# Mutations in a minibinder against a GCN5-related N-acetyltransferase

The target is a GCN5-related N-acetyltransferase from the Terrabacteria group.

Target sequence: MRGRGLGTDSVRTLARHLITDHGHHRVVIDPAAGSAAAIRCYGKVGFRPVGVMRSYERGADGTWHDGLLMDLPAEELTP

Starting minibinder: GIKYLDPIKLKKTKSGEIVSLYPIEDENGKIWYFVALEHENGDVSLLLPEPAKDLKEIKEMLKESNVSEEIIKIFEEN

This is the structural model for those sequences.
Amino acid sequence: MRGRGLGTDSVRTLARHLITDHGHHRVVIDPAAGSAAAIRCYGKVGFRPVGVMRSYERGADGTWHDGLLMDLPAEELTP
Amino acid sequence: GIKYLDPIKLKKTKSGEIVSLYPIEDENGKIWYFVALEHENGDVSLLLPEPAKDLKEIKEMLKESNVSEEIIKIFEEN
């Protein structure tokens, strides 16, 4: 997260909204596998790792980086 | 606290996914945006790692993400 004070709370609020108000059964996000801060943030919301996607996205320097697929099924949403 | 606002459906991809803008309001009344890809099977993918403050940030964040050029072009028409 970029230190804007919105972090985990904004992701949690939106994920809850998508599931409870719009009826989506699963929310998905794919942070860079090396972004420990982002992964920790999504984990606090309740997202869990599904798997590493090798050579998933190209960085600004032209090199390929792994992504971590994470999901939050509706039945796992906490109050 | 943070409040969500009604989403804005932007466009449907060739694969049938819906690209939507999800505005949120922080405690000071400032509006921020998430971008979502809504799939026909009920999955929803969050395309930004954090909320964006304006269209410029949305475009920058999408280009840093593994999203198709089709999705990026939706935001380049302004």
């Amino acid at each position: 997260m970029r230190g804007r004070g919105l972090g985990t709370d904004s992701v949690r609020t939106l994920a809850r909204h998508l599931i409870t108000d719009h009826g989506h059964h699963r929310v998905v996000i794919d942070p860079a596998a090396g972004s420990a801060a982002a992964i920790r943030c999504y984990g606090k919301v309740g997202f869990r790792p599904v798997g590493v996607m090798r050579s998933y996205e190209r960085g600004a320097d032209g090199t390929w980086h792994d992504g971590l697929l994470m999901d939050l099924p509706a039945e796992e949403l906490t109050p | 606290g943070i409040k969500y606002l009604d989403p804005i459906k932007l466009k449907k991809t060739k694969s049938g996914e819906i690209v939507s803008l999800y505005p949120i309001e922080d405690e000071n009344g400032k509006i921020w945006y998430f971008v979502a890809l809504e799939h026909e099977n009920g999955d929803v993918s969050l395309l930004l790692p954090e909320p964006a403050k304006d269209l410029k940030e949305i475009k920058e964040m999408l280009k840093e993400s593994n999203v198709s050029e089709e999705i990026i072009k939706i935001f380049e028409e302004n």

All structures and binding changes described here are computed predictions, not measurements.

## Y22F/V44P

Against the starting sequence, the first working design, Y22F/V44P is predicted to bind far worse. No reliable complex emerges. Originally, binder Tyr22 rests on target Leu14, His17 and Leu18, while binder Val44 forms backbone hydrogen bonds with target Arg26 and Val28. Proline lacks an amide hydrogen and probably disrupts this strand pairing, though Phe22 is not tested separately.

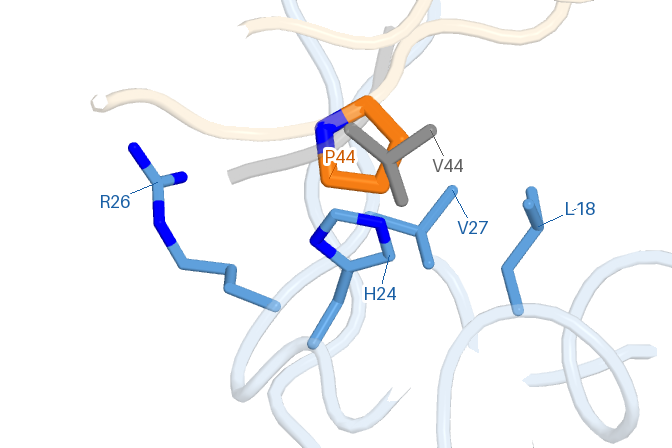
V44P near target Leu18, His24, Arg26 and Val27, with the old side chain gray, the new one orange and target residues blue. Throughout, dashed lines are the polar contacts of just the one model drawn; the text follows the consensus of the predictions, so the two can differ.

## F34W/D43S/P49K

In complex with the target, F34W/D43S/P49K is predicted to bind more favorably than the working design and replaces it. The larger Trp34 keeps target Val11 and Leu14 and trades Ser10 for Ile29. Lys49 retains a backbone hydrogen bond to target Tyr42 and adds salt bridges to target Asp30 and Glu57. These gains may outweigh the salt bridge to target Arg26 that Ser43 gives up.

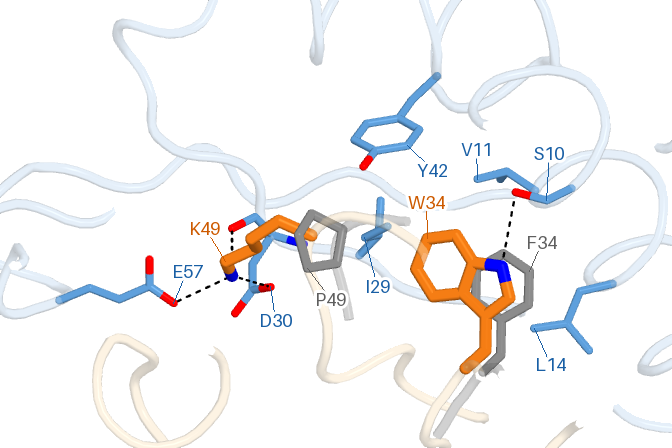
F34W and P49K with target Val11, Leu14, Ile29, Asp30 and Glu57.

## S45D/N66P

When S45D/N66P is introduced, predicted binding holds steady, and the working design stays. Binder position 45 only grazes target Val28 as either serine or aspartate. Pro66 still lies against target Tyr56 but loses the hydrogen bonds of Asn66 to target Tyr56 and Glu57, which therefore appear dispensable.

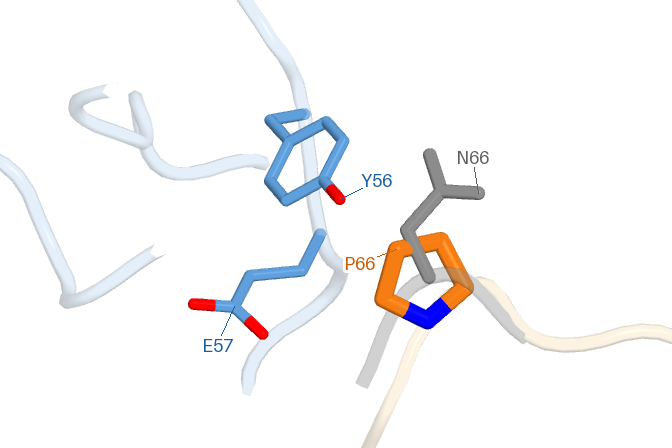
N66P beside target Tyr56 and Glu57.

## W34F/G42T

Carrying W34F/G42T, the binder is severely impaired in predicted binding relative to the working design, which is retained. Phe34 exchanges target Ile29 for Ser10. Thr42 loses the backbone hydrogen bonds that Gly42 makes to target His24 and His25. A branched side chain may fit poorly here, but the reversion at position 34 could also contribute.

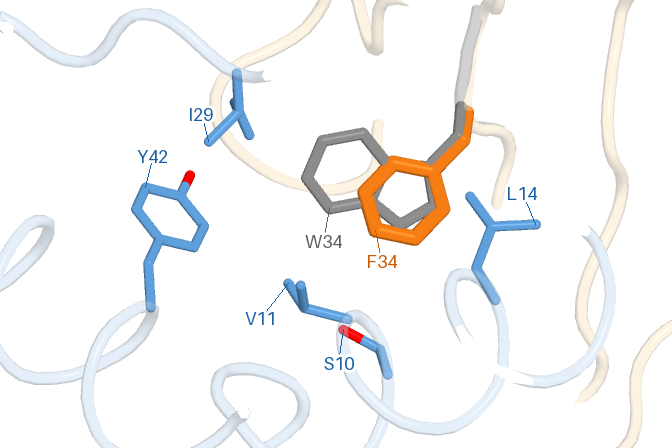
W34F among target Ser10, Val11, Leu14 and Ile29.

## G42S/E57F

Introducing G42S/E57F gives no real shift in modelled binding, so neither mutation is kept. Ser42 also loses the bonds to target His24 and His25, suggesting that their loss alone need not be costly. Binder Phe57 gives up a salt bridge to target Arg2. New hydrogen bonds from binder Tyr22 and Glu38 to target His22 and His24, respectively, may compensate.

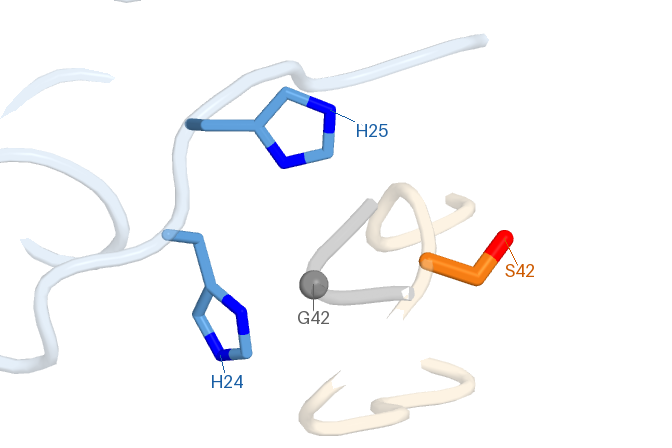
G42S next to target His24 and His25.

## V44T/L48N

Compared with the working design, V44T/L48N is predicted to bind worse and is discarded. Thr44 preserves the strand pairing and hydrogen-bonds to target His24, but loses target Val27. Its hydroxyl may be unfavorable beside the nonpolar target Leu18. Binder position 48 remains marginal to target Ile29, and binder Glu50 loses its salt bridge to target Arg2.

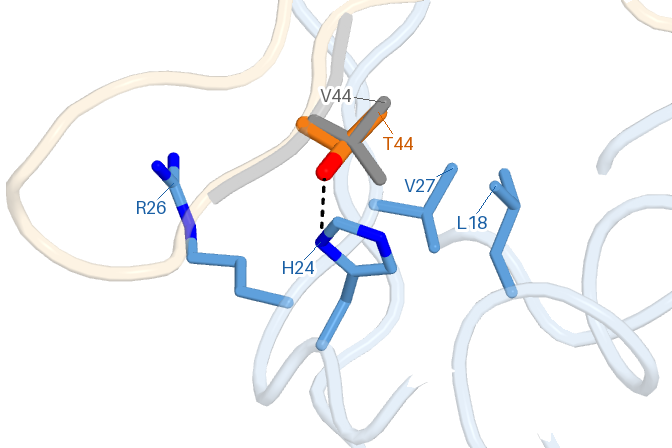
V44T with target Leu18, His24, Arg26 and Val27.

## Y22M/E50D

The Y22M/E50D mutant is computed to bind about as favorably as the working design, which stands. Met22 loses target His17 but still covers Leu14 and Leu18, so a flexible nonpolar chain seems able to replace the ring. The shorter Asp50 no longer forms a salt bridge with target Arg2.

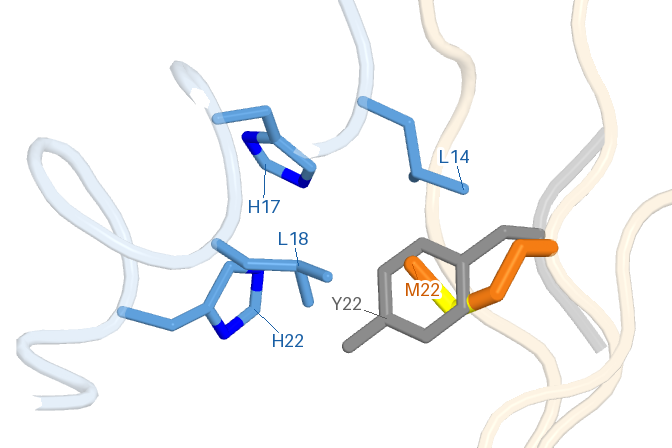
Y22M facing target Leu14, His17, Leu18 and His22.

## I2V/K49M

With I2V/K49M in place, predicted binding holds level, and the working design is unchanged. Val2 keeps target Asp9 and Thr13, adding Ser10 and a backbone hydrogen bond to Asp9. Met49 trades the lysine's salt bridges for packing against target Ile29, Asp30 and Pro31. Positive charge at this binder position thus appears replaceable, at least alongside Val2.

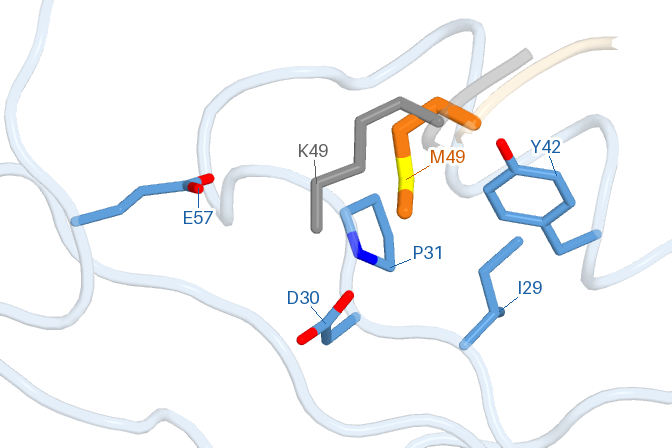
K49M with target Ile29, Asp30, Pro31 and Glu57.

## L46W/E57I/E64H

Bearing L46W/E57I/E64H, the binder is predicted to be greatly weakened, and the mutant is dropped. The model cannot place it reliably. In the working design, Leu46 fits among target Leu14, Val27 and Ile29 and pairs its backbone with Val28, so tryptophan may be too large. Binder Glu57 and Glu64, which contact target Arg2 and Ala60, change simultaneously, leaving the cause uncertain.

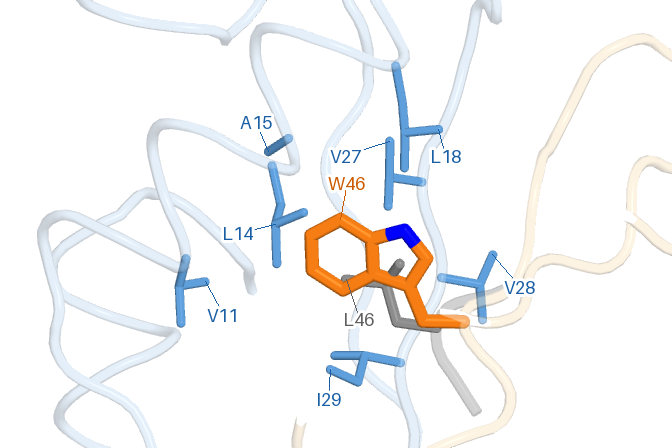
L46W among target Leu14, Val27, Val28 and Ile29.

## N41K/K49P

N41K/K49P brings a decline in computed binding and is not adopted. Lys41 loses the backbone hydrogen bond of Asn41 to target His25. Pro49 keeps the bond to target Tyr42 but offers neither the salt bridges of lysine nor the packing of methionine, which may account for part of the decline.

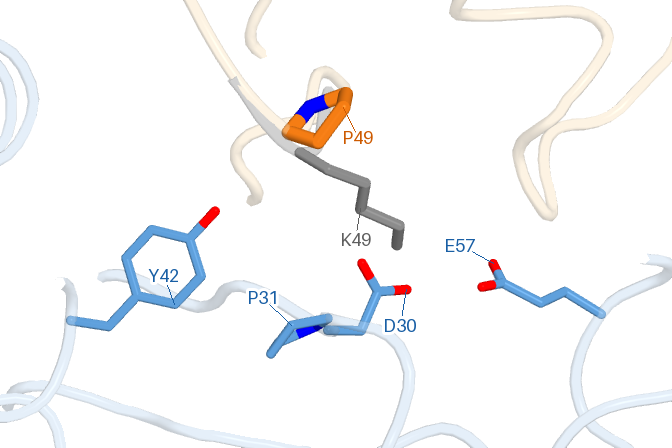
K49P near target Asp30, Pro31, Tyr42 and Glu57.

## G42Q/P51Q

Set against the working design, G42Q/P51Q is predicted to be far worse and is rejected. Gln42 loses the backbone bonds to target His24 and His25, and Gln51 leaves target Leu6. The binder also shifts, separating its Tyr4 from target His17 and Asp21. As with threonine, a residue larger than serine at position 42 may be responsible, although losing Pro51 could matter too.

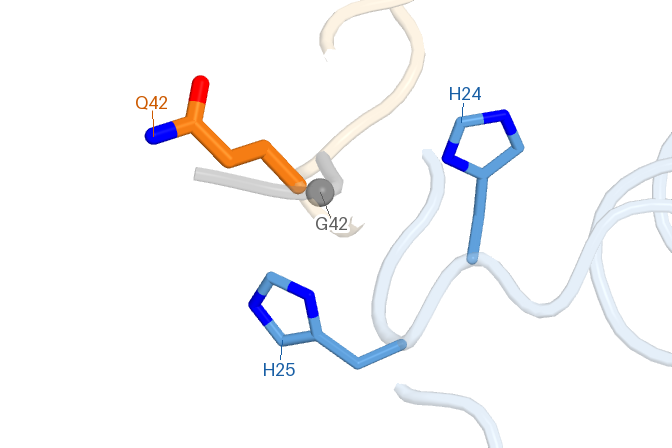
G42Q beside target His24 and His25.

## Y4P/I24L

In the complex, Y4P/I24L is predicted to bind far more favorably and becomes the working design. Pro4 keeps the packing against target Thr13 and His17 but loses the tyrosine's hydrogen bond to Asp21. Leu24 touches target Ser10, as isoleucine does. These contacts do not explain so large a gain, though proline may help by stiffening the binder's N-terminal loop.

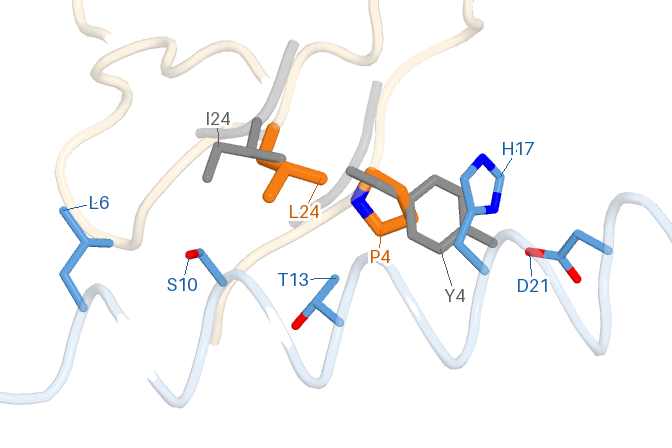
Y4P and I24L with target Ser10, Thr13, His17 and Asp21.

## Y22G/N41Q/L46F

When Y22G/N41Q/L46F enters the working design, predicted binding falls sharply, and the mutations are not kept. No dependable binding arrangement is found. Gly22 removes the side chain covering target Leu14, His17 and Leu18, while Phe46 may crowd target Leu14, Val27 and Ile29. The role of Gln41, replacing a residue bonded to target His25, is unresolved.

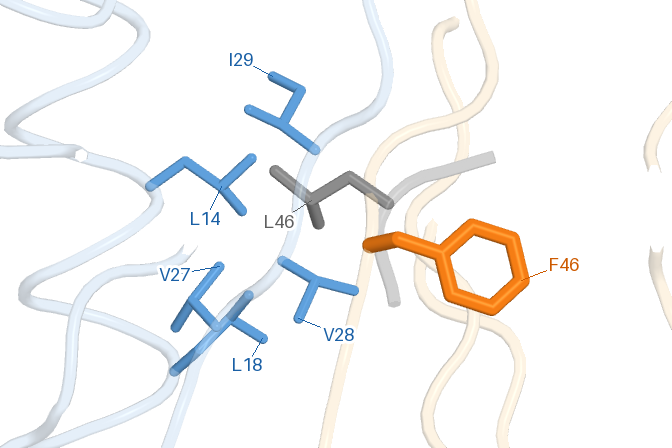
L46F among target Leu14, Leu18, Val27 and Ile29.

## P4Y/V44I

Carrying P4Y/V44I, the binder is impaired in modelled binding, so the working design stays. Ile44 reproduces the contacts of valine. Tyr4 adds target Leu14 and a hydrogen bond to the target Ser10 backbone, but binder Ile2, Leu24 and Trp34 lose packing against target Thr13, Ser10 and Ile29, respectively. The result is consistent with a preference for Pro4, without isolating it.

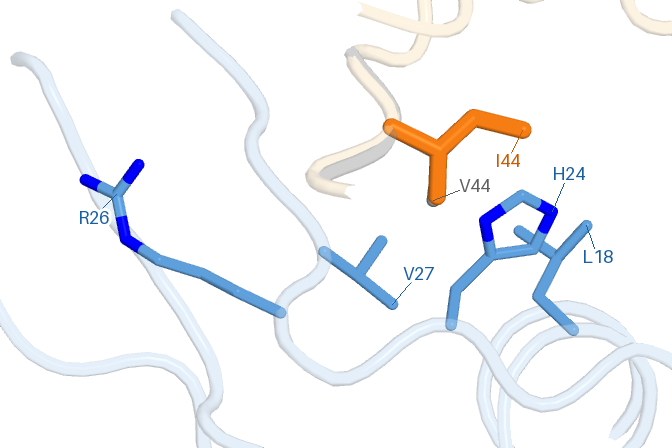
V44I with target Leu18, His24, Arg26 and Val27.

## L48Y/K49R/E50S

Introducing L48Y/K49R/E50S lowers predicted binding, and the mutant is set aside. Arg49 preserves the salt bridges to target Asp30 and Glu57 and adds Pro31, while Tyr48 and Ser50 lose already faint contacts. The mutated residues' contacts explain little, although binder Ile2 and Trp34 also part from target Leu6 and Ile29.

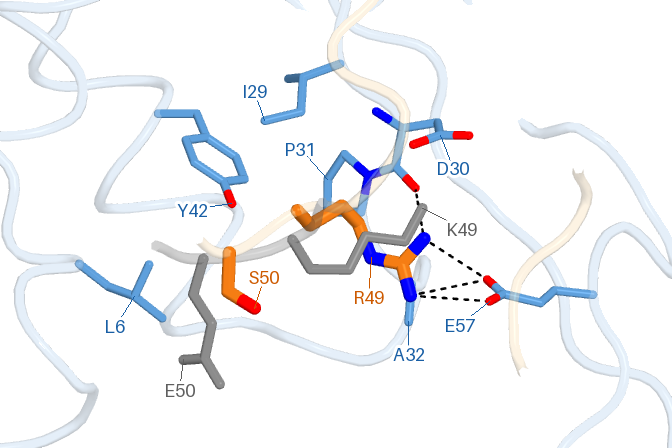
K49R and E50S near target Asp30, Pro31, Tyr42 and Glu57.

## L24V/V44A/E64T

Relative to the working design, L24V/V44A/E64T is predicted to be roughly equivalent and is not carried forward. Val24 leaves target Ser10, and Thr64 stays peripheral near target Ala60. Ala44 loses target Val27 but keeps Leu18, His24 and the backbone pairing. A small nonpolar residue therefore seems sufficient, although a regained salt bridge between binder Glu50 and target Arg2 may mask a cost.

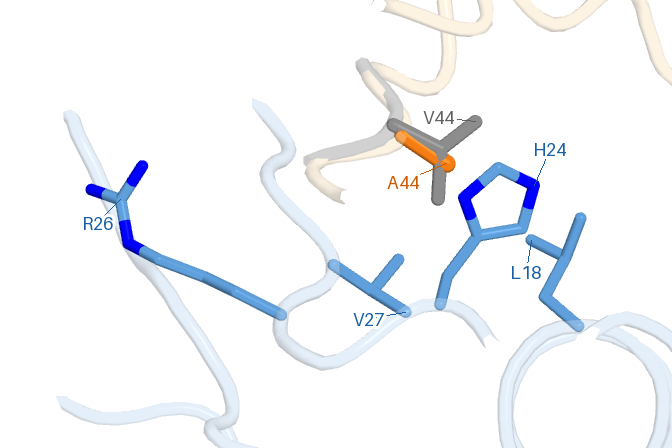
V44A with target Leu18, His24, Arg26 and Val27.

## S43D/E64I

The S43D/E64I mutant is expected to bind about as well as the working design, which remains in place. Asp43 restores the hydrogen bond to target His25 and the salt bridge to Arg26, but binder Gly42 loses a backbone bond to His25. Ile64, like glutamate, only brushes target Glu57, Arg58 and Ala60. The restored charge pair brings no evident net benefit.

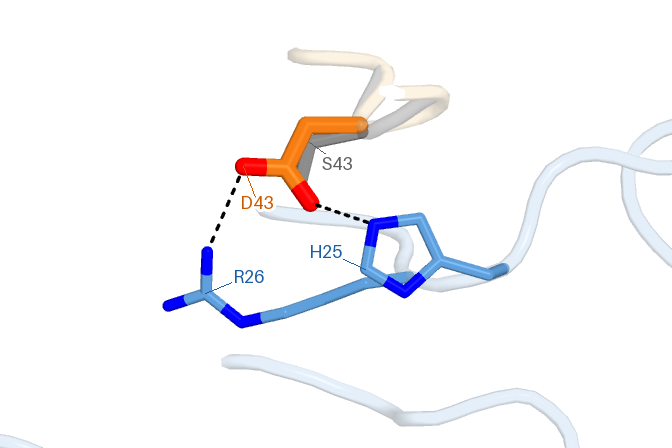
S43D beside target His25 and Arg26.

## P7K/S45D

Once P7K/S45D is introduced, predicted binding improves, and this mutant becomes the working design. Lys7 lies against target His22 as proline does, and Asp45 remains marginal to target Val28. Binder Glu50 and Glu64 gain packing against target Met1 and Ala60. S45D gives no gain when paired with N66P, which hints at Lys7, but the contacts offer no clear mechanism.

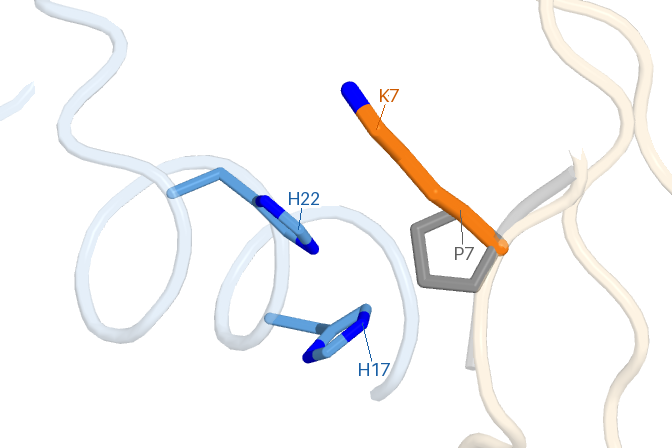
P7K near target His17 and His22.

## E50N/N66P

With E50N/N66P, the binder is essentially unchanged in predicted binding, and the working design is retained. Asn50 largely withdraws from target Met1. Pro66 again loses the hydrogen bonds to target Tyr56 and Glu57, yet packs against both. Binder Lys49 also loses its salt bridge to target Glu57, suggesting that these polar contacts contribute little.

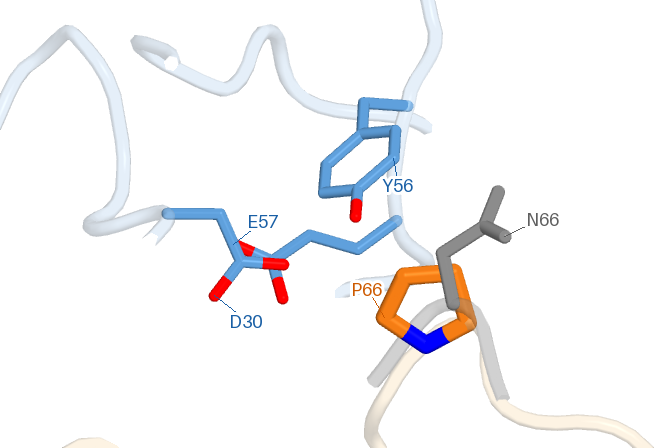
N66P with target Asp30, Tyr56 and Glu57.

## Final design

The best design combines F34W/D43S/P49K, Y4P/I24L and P7K/S45D. It is predicted to bind far better than the starting sequence, with a confidently modelled interface.

Final sequence: GIKPLDKIKLKKTKSGEIVSLYPLEDENGKIWYWVALEHENGSVDLLLKEPAKDLKEIKEMLKESNVSEEIIKIFEEN

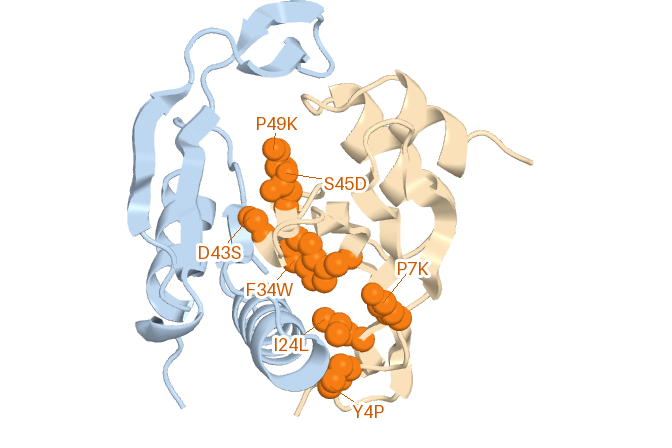
The final complex, with the target pale blue, the binder pale orange and side chains differing from the start as orange spheres.

## What the target favors

The predictions favor a binder strand paired with target His25, Arg26 and Val28 through binder positions 42, 44 and 46. Glycine or serine suits position 42, valine or alanine position 44, and leucine position 46. Beside this strand, target Val11, Leu14, Leu18, Val27 and Ile29 form a nonpolar surface, covered also by binder Trp34 and by tyrosine or methionine at position 22.

At the edges, the favored design places Pro4 against target Thr13 and His17, Leu24 against Ser10, and Lys7 against His22. Binder position 49 appears to need a long side chain reaching target Asp30, either lysine or methionine. Salt bridges from binder positions 43, 50 and 57 and the hydrogen bonds of Asn66 seem optional.

The predictions argue against proline or threonine at binder position 44, aromatic residues at 46, threonine or glutamine at 42, glycine at 22 and proline at 49. Because every mutant combines mutations, these preferences remain inferences.